Nanobody substitutions against bacterial methionine–tRNA ligase

A loop phenylalanine is the only aromatic residue at this site on bacterial methionine–tRNA ligase, which otherwise mixes aliphatic, polar and charged side chains. Every structure and outcome here is a computed prediction, not a laboratory measurement.

Target sequence: MKEQITYDIFDKVDIRVGTVISVKKNEKARKPSLVVEVDFGEEIGIKQSSAQITHYYNEENLKGKQVIGVCNFAEKNIAGVVSQVLILGSIDKEGKVILVHPSQKSENGLPIA

Starting nanobody: EVKLVESGGGLVQPGGSLRLSCAASGFTIRTHDMGWYRQTPGKQRDLVADIYIDGSTRYGDSVKGRFTISRDNTKNTVYLQMNSLKPEDTAVYYCAAFVILRPGFEYWGQGTQVTVSS

In silico complex, binder last:
Amino acid sequence: MKEQITYDIFDKVDIRVGTVISVKKNEKARKPSLVVEVDFGEEIGIKQSSAQITHYYNEENLKGKQVIGVCNFAEKNIAGVVSQVLILGSIDKEGKVILVHPSQKSENGLPIA
Amino acid sequence: EVKLVESGGGLVQPGGSLRLSCAASGFTIRTHDMGWYRQTPGKQRDLVADIYIDGSTRYGDSVKGRFTISRDNTKNTVYLQMNSLKPEDTAVYYCAAFVILRPGFEYWGQGTQVTVSS
Repeated sequence: MKEQITYDIFDKVDIRVGTVISVKKNEKARKPSLVVEVDFGEEIGIKQSSAQITHYYNEENLKGKQVIGVCNFAEKNIAGVVSQVLILGSIDKEGKVILVHPSQKSENGLPIA
Repeated sequence: EVKLVESGGGLVQPGGSLRLSCAASGFTIRTHDMGWYRQTPGKQRDLVADIYIDGSTRYGDSVKGRFTISRDNTKNTVYLQMNSLKPEDTAVYYCAAFVILRPGFEYWGQGTQVTVSS
């Protein structure tokens, strides 16, 4: 288990619901990756992420799905792609990712607590 | 605080061996791809070895067959066994951790010097 934190540390992480609106391969990444554009509603807007999620996901099964993202990291150039958001998922012992989704449809941009 | 601390570097004669260790703290390596990279002055960091979450590995061409990367998730530590060392292996060796849900965001250690000289 990771070290204990205080609530103020958790509260600094800006976690939102968004909907995937496009998916494409990141041709320049060191490992198979997807570039995902996510709509986080009017306040946050559309944000881009690159992630190693190709074991289970592609354009056909991810576009239109809702995801949970951390929206307040500093931007980082990832193989020529600016990653603005980190989408959350579980990572198994083989490195396979299962993304976190809301259990029911939720409004884009709603905060996660 | 996230830290990677390399150890085991030093001066060794050609044909000798060294074992590098990389102790991680502030995060678990279980969910990260790990690697060793090396740099000589005026050059970019070169791949020495990667070890992925599933335990599979990739090596740079110049070290294949001589170096072995391993990970011990229970000790939160990555190792590099370096055999049959050559003067060309002289470099600063860096440990790295890669965040698979945000590729390009990496943790790096401060490095350990390996010098291969007669």

Numbering is sequential along each chain rather than by an antibody scheme. Substitutions are always in the binder, and each mutant is built on the baseline, the best design so far.

Mutant 1. Arg30 to Ser, Leu101 to Val and Arg102 to Ala. Binder Arg30 has no steady contact. In CDR3, Leu101 rests on target Leu86, Gly89, Ile91 and Val97, while Arg102 meets target Phe73 and Leu86 and hydrogen-bonds to the Ala74 backbone. The prediction places this mutant below the baseline. Val101 keeps only Leu86 and Val97, and Ala102 only Leu86, so lost packing probably outweighs new contacts elsewhere.

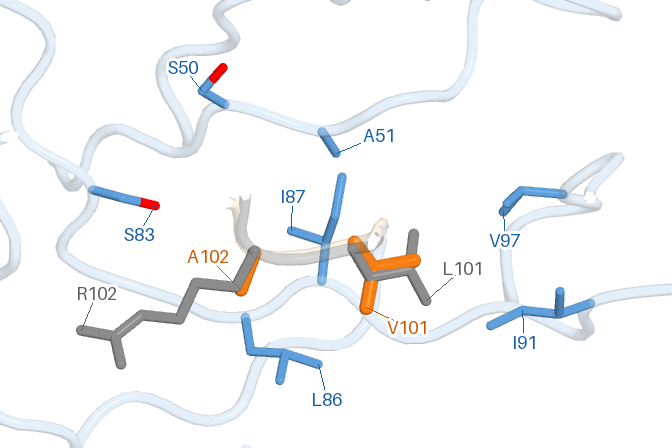
Leu101 to Val and Arg102 to Ala near target Leu86, Ile91 and Val97, with old side chains gray, new ones orange and target residues blue. These views use one predicted model apiece and draw its polar contacts as dashes; a bond that most other predictions lack is treated as absent in the text.

Mutant 2. Asp33 to Gly, Tyr52 to Trp and Asp54 to Asn. Asp33 forms a salt bridge with target Lys31, Tyr52 leans on that lysine, and Asp54 touches target Glu94. This mutant is predicted to be a far weaker binder than the baseline. It has no reliable modelled placement, so contacts cannot explain the loss.

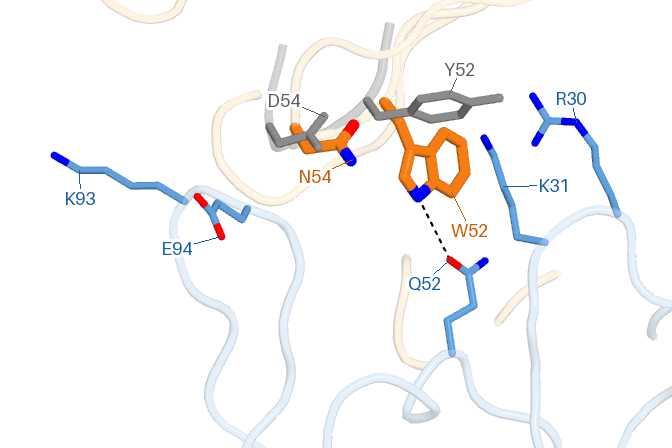
Tyr52 to Trp and Asp54 to Asn, with target Lys31 and Glu94.

Mutant 3. Thr31 to Ile and Arg102 to Met. Thr31 sits against target Ile91, and Arg102 against target Phe73, Ala74 and Leu86. The pair is a predicted winner for binding, and both carry forward. Ile31 keeps the same partner, while Met102 gives up the Ala74 hydrogen bond and lies against target Phe73, Ser83 and Leu86. An uncharged chain plausibly suits this largely hydrophobic patch better.

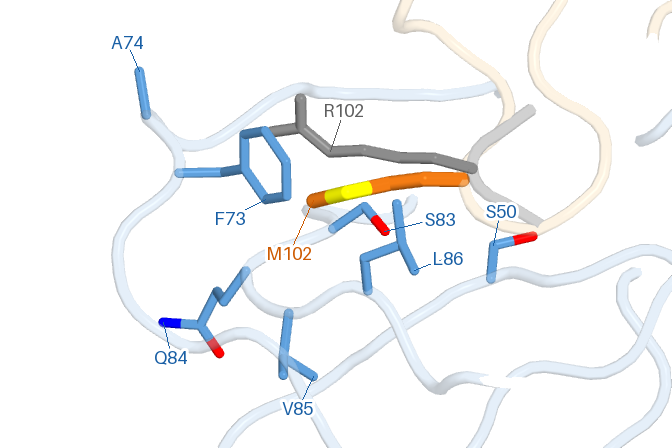
Arg102 to Met, with target Phe73, Ser83 and Leu86.

Mutant 4. Pro103 to Glu. This CDR3 proline contacts target Ser50, Ala51 and Ile78. With the substitution, predicted affinity rises, and Glu103 joins the baseline. It hydrogen-bonds to target Ser33, Ser50 and Gln52, and its backbone bonds to target Ser50 and Ser83. The likely gain is twofold: a carboxylate accepts bonds from polar side chains, and the backbone acquires an NH that proline lacks.

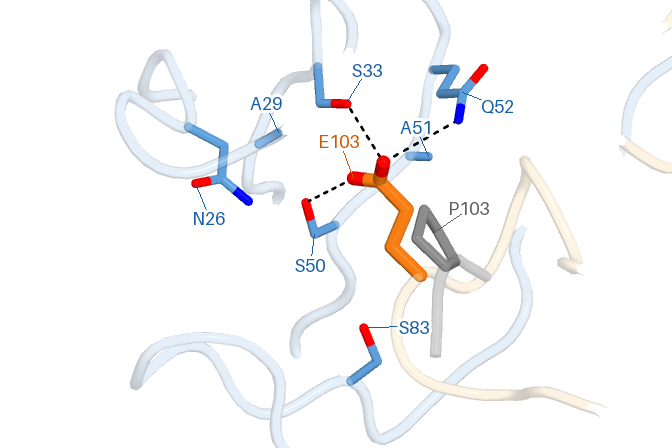
Pro103 to Glu, with target Ser33, Ser50 and Gln52.

Mutant 5. Asp33 to Asn, Arg58 to Tyr and Phe105 to Leu. Asp33 pairs with target Lys31, Arg58 lies against the like-charged target Arg30, and Phe105 touches target Phe73 and Lys76. All told, the mutant is predicted to bind more strongly and becomes the baseline. Asn33 trades the salt bridge for a hydrogen bond to target Gln52, while Tyr58 and Leu105 keep their partners. Relief of charge repulsion may contribute, but no substitution is isolated.

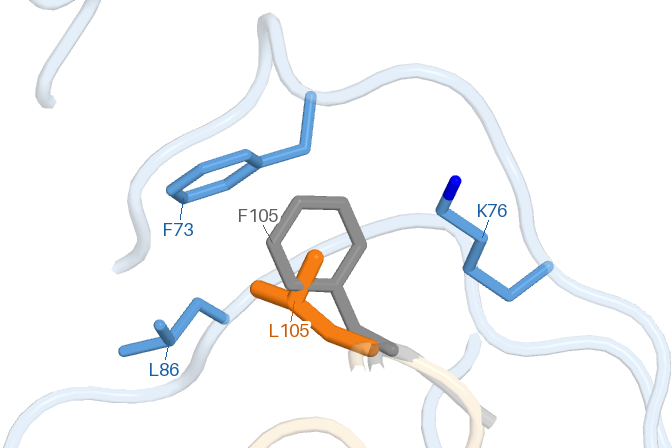
Phe105 to Leu, with target Phe73 and Lys76.

Mutant 6. Asp50 to Trp and Tyr58 to Gln. Both CDR2 residues contact target Arg30, Asp50 through a salt bridge. Predicted binding falls below the baseline. Trp50 lies against the arginine but cannot balance its charge, and Gln58 only grazes it. The missing ion pair is a likely cost.

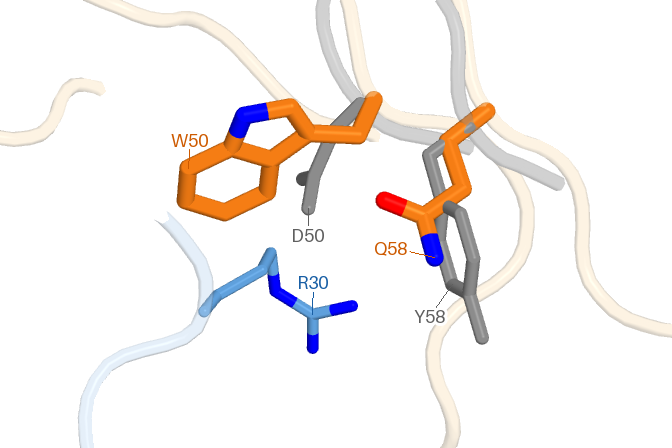
Asp50 to Trp and Tyr58 to Gln, with target Arg30.

Mutant 7. Tyr58 to Leu. The tyrosine rests against target Arg30. The mutant is modelled as neither stronger nor weaker, so Tyr58 stays. Leu58 hardly reaches the arginine, suggesting that the ring contact is dispensable and that mutant 6 suffers mainly at position 50.

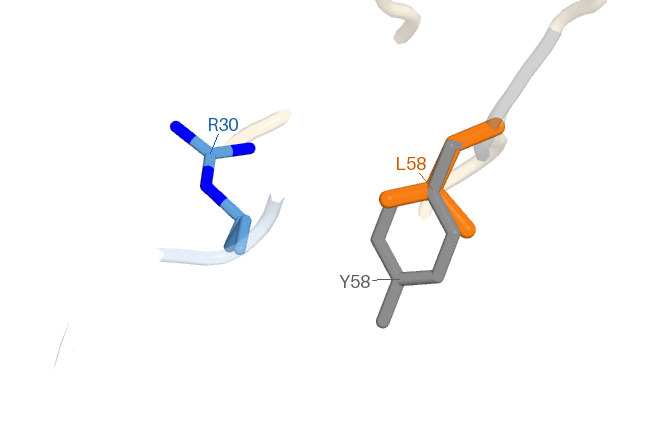
Tyr58 to Leu, with target Arg30.

Mutant 8. Met102 to Phe. The methionine now covers target Phe73 and Ser83 through Leu86. The substitution is neutral for predicted binding and is not kept. Phe102 holds those contacts and adds target Lys76, while binder Glu103 loses its packing against target Gln52. The patch appears to accept either large hydrophobic side chain.

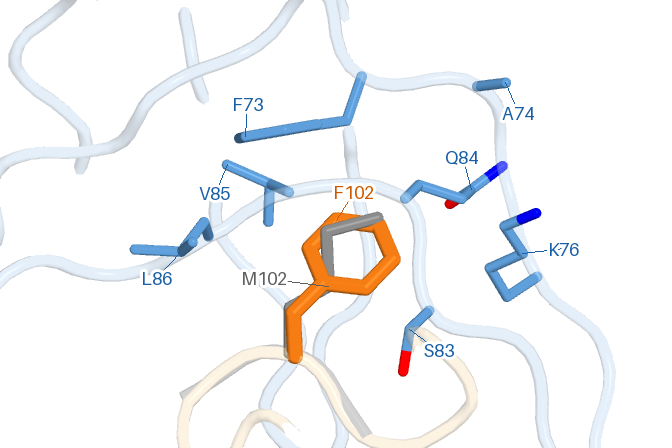
Met102 to Phe, with target Phe73, Lys76 and Leu86.

Mutant 9. Leu101 to Gly and Met102 to Gly. Together these side chains cover a surface including target Phe73, Leu86, Ile91 and Val97. With two glycines, predicted affinity falls sharply. Gly101 makes backbone hydrogen bonds to target Ser49 and Ile87, while Gly102 merely skims the surface. Those bonds apparently cannot replace hydrophobic burial, and a more flexible loop may add to the cost.

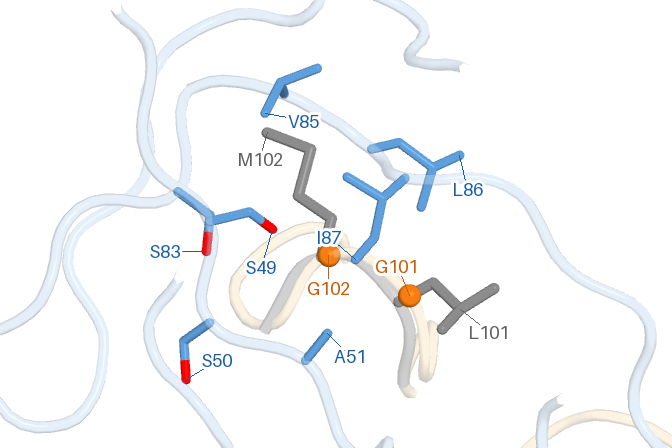
Leu101 to Gly and Met102 to Gly, with target Ser49, Leu86 and Ile87.

Mutant 10. Tyr52 to Trp, Asp54 to Gly and Leu105 to Val. Tyr52 touches target Lys31, Asp54 target Glu94, and Leu105 target Phe73 and Lys76. Overall, the mutant is expected to bind more weakly. Trp52 retains Lys31, but Gly54 makes only faint contact, Val105 loses Phe73, and binder Ile53 leaves target Lys93. Reduced packing is a plausible cause, though individual shares are unknown.

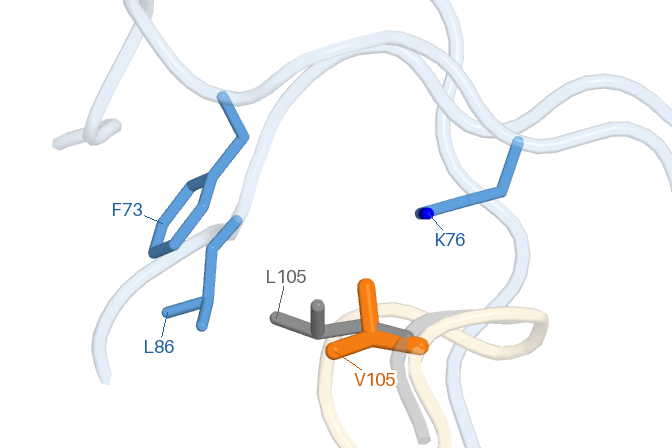
Leu105 to Val, with target Phe73 and Lys76.

Mutant 11. Ile31 to Thr. This reverts a CDR1 residue lying against target Ile91. The prediction puts it level with the baseline, which keeps Ile31. Thr31 touches Ile91 too, suggesting that the gain in mutant 3 comes mostly from Met102.

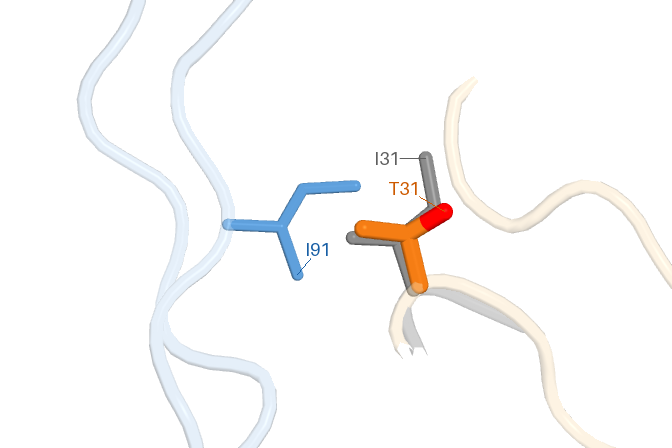
Ile31 to Thr, with target Ile91.

Mutant 12. Arg30 to Ser and Gly104 to Ala. Binder Arg30 just brushes target Ile91, as Gly104 does target Lys76 and Ile78. Against the baseline, this is the weaker predicted binder. Ser30 has no steady contact and Ala104 meets Lys76. Despite some gains nearby, binder Met102 loses target Gln84 and Val85, and binder Glu103 its backbone bond to target Ser83. The added methyl may shift CDR3, although Ser30, also present in mutant 1, could contribute.

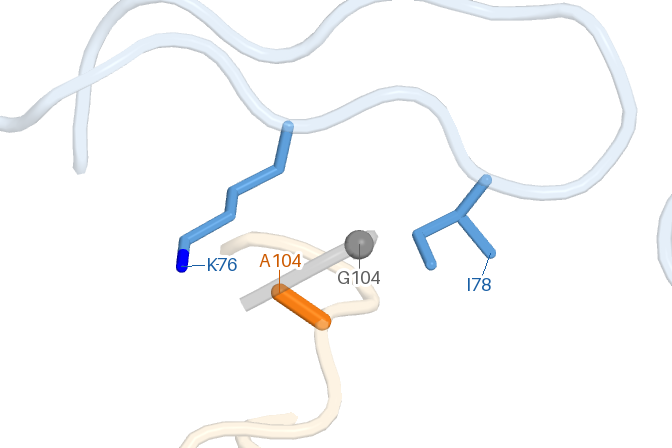
Gly104 to Ala, with target Lys76 and Ile78.

Mutant 13. Tyr52 to Glu and Asp54 to Leu. The original residues lie against target Lys31 and Glu94, respectively. The pair loses on predicted binding. Binder Glu52 and Asp50 both gain salt bridges to Lys31, Leu54 keeps Glu94, and binder Ile53 loses target Lys93. These contacts do not clearly explain the result.

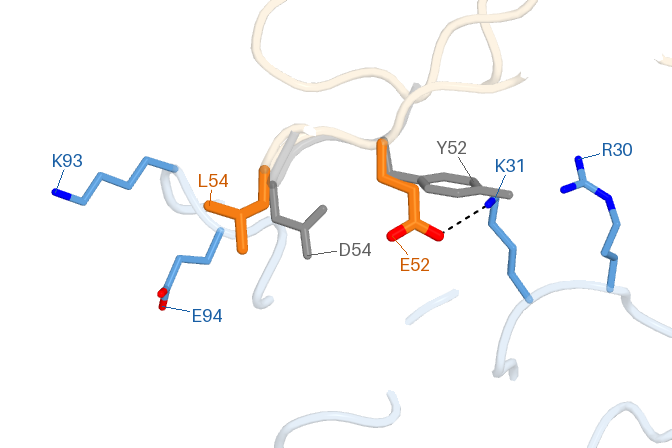
Tyr52 to Glu and Asp54 to Leu, with target Lys31 and Glu94.

Mutant 14. Ile53 to Glu, Gly104 to Trp and Glu106 to Ile. Ile53 contacts target Lys93 and Gly95, Gly104 grazes target Lys76 and Ile78, and Glu106 grazes that same isoleucine. With these substitutions, computed affinity drops steeply. Glu53 pairs with target Lys31, Ile106 has no steady contact, and Trp104 spreads over target Glu75 to Asn77 and Val81 to Ser83. Binder Glu103 loses its hydrogen bond to target Gln52, and binder Met102 loses target Gln84, so the added bulk may displace CDR3.

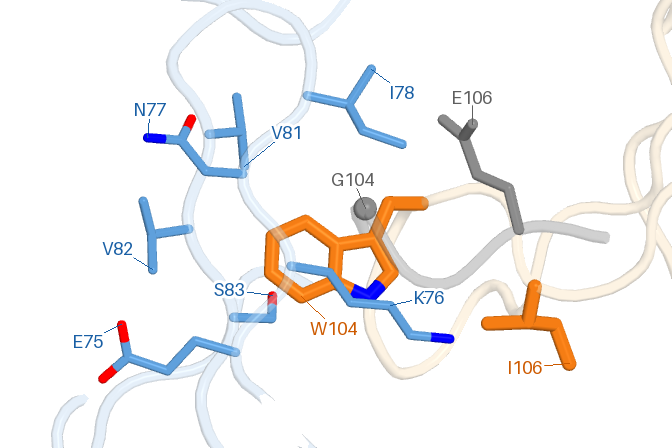
Gly104 to Trp and Glu106 to Ile, with target Lys76, Ile78 and Ser83.

Mutant 15. Ile100 to Val, Leu101 to Ile and Leu105 to Ile. Ile100 touches target Gln52 and Ile91; Leu101 touches target Leu86, Gly89, Ile91 and Val97; Leu105 touches target Phe73 and Lys76. Taken together, the substitutions weaken predicted binding. The three positions lose Ile91, Gly89 and Lys76, respectively. All remain hydrophobic, so length and branching probably matter.

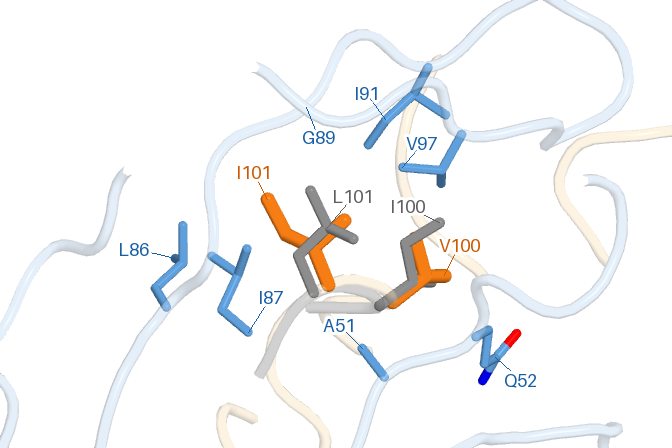
Ile100 to Val and Leu101 to Ile, with target Gln52, Gly89 and Ile91.

Mutant 16. Ile53 to Thr and Glu103 to Asp. Ile53 rests on target Lys93 and Gly95, while Glu103 engages target Ser33, Ser50, Ala51, Gln52 and Ser83. The prediction ranks this mutant below the baseline. Asp103 keeps the hydrogen bonds but no longer packs against Ala51 or Gln52, and Thr53 scarcely reaches the target. Either smaller side chain could be responsible.

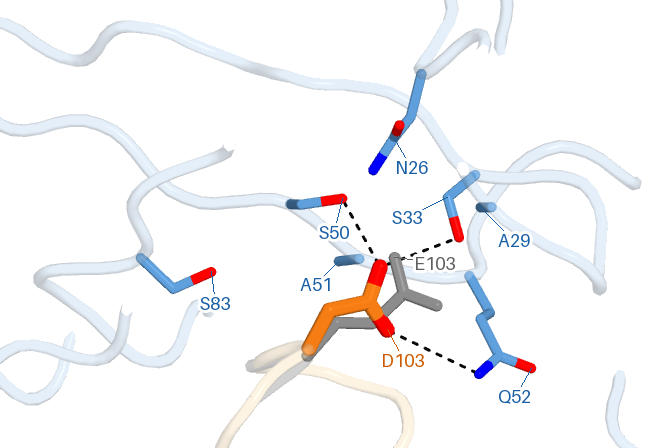
Glu103 to Asp, with target Ser33, Ser50, Ala51 and Gln52.

The best design is mutant 5, predicted to bind far better than the start, with a confidently modelled interface. It carries Thr31 to Ile, Asp33 to Asn, Arg58 to Tyr, Arg102 to Met, Pro103 to Glu and Phe105 to Leu.

Final sequence: EVKLVESGGGLVQPGGSLRLSCAASGFTIRIHNMGWYRQTPGKQRDLVADIYIDGSTYYGDSVKGRFTISRDNTKNTVYLQMNSLKPEDTAVYYCAAFVILMEGLEYWGQGTQVTVSS

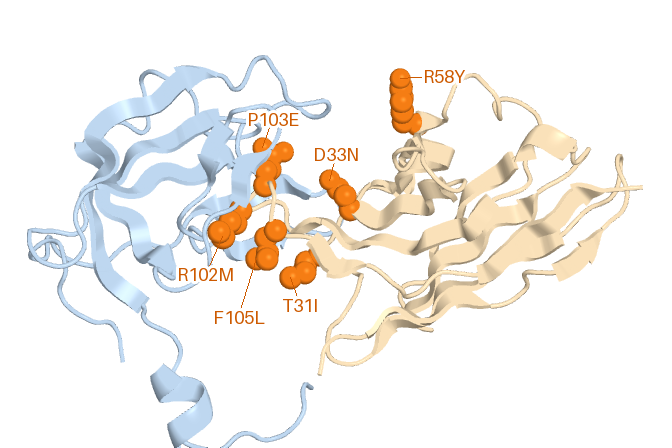
The final complex, with the target pale blue, the binder pale orange and side chains that differ from the start as orange spheres.

The predictions favor a CDR3 that combines fitted hydrophobic side chains with a polar anchor. Binder Ile100 and Leu101 cover the target surface around Leu86, Ile91 and Val97, while Met or Phe at 102 joins Leu105 against target Phe73. Glu at 103 hydrogen-bonds to target Ser33, Ser50 and Gln52, and is the only gain shown by a single substitution.

In CDR2, the favored arrangement faces target Arg30 with Asp50 and an uncharged residue at 58, either Tyr or Leu, and retains Tyr52, Ile53 and Asp54. In CDR1, position 31 accepts Ile or Thr, and Asn33 bonds to target Gln52. The predictions disfavor mutants that shorten or rebranch the hydrophobic contacts of CDR3, enlarge Gly104 or replace Asp50, although each caution rests on combined substitutions. Extra salt bridges or broader contact do not by themselves ensure better predicted binding.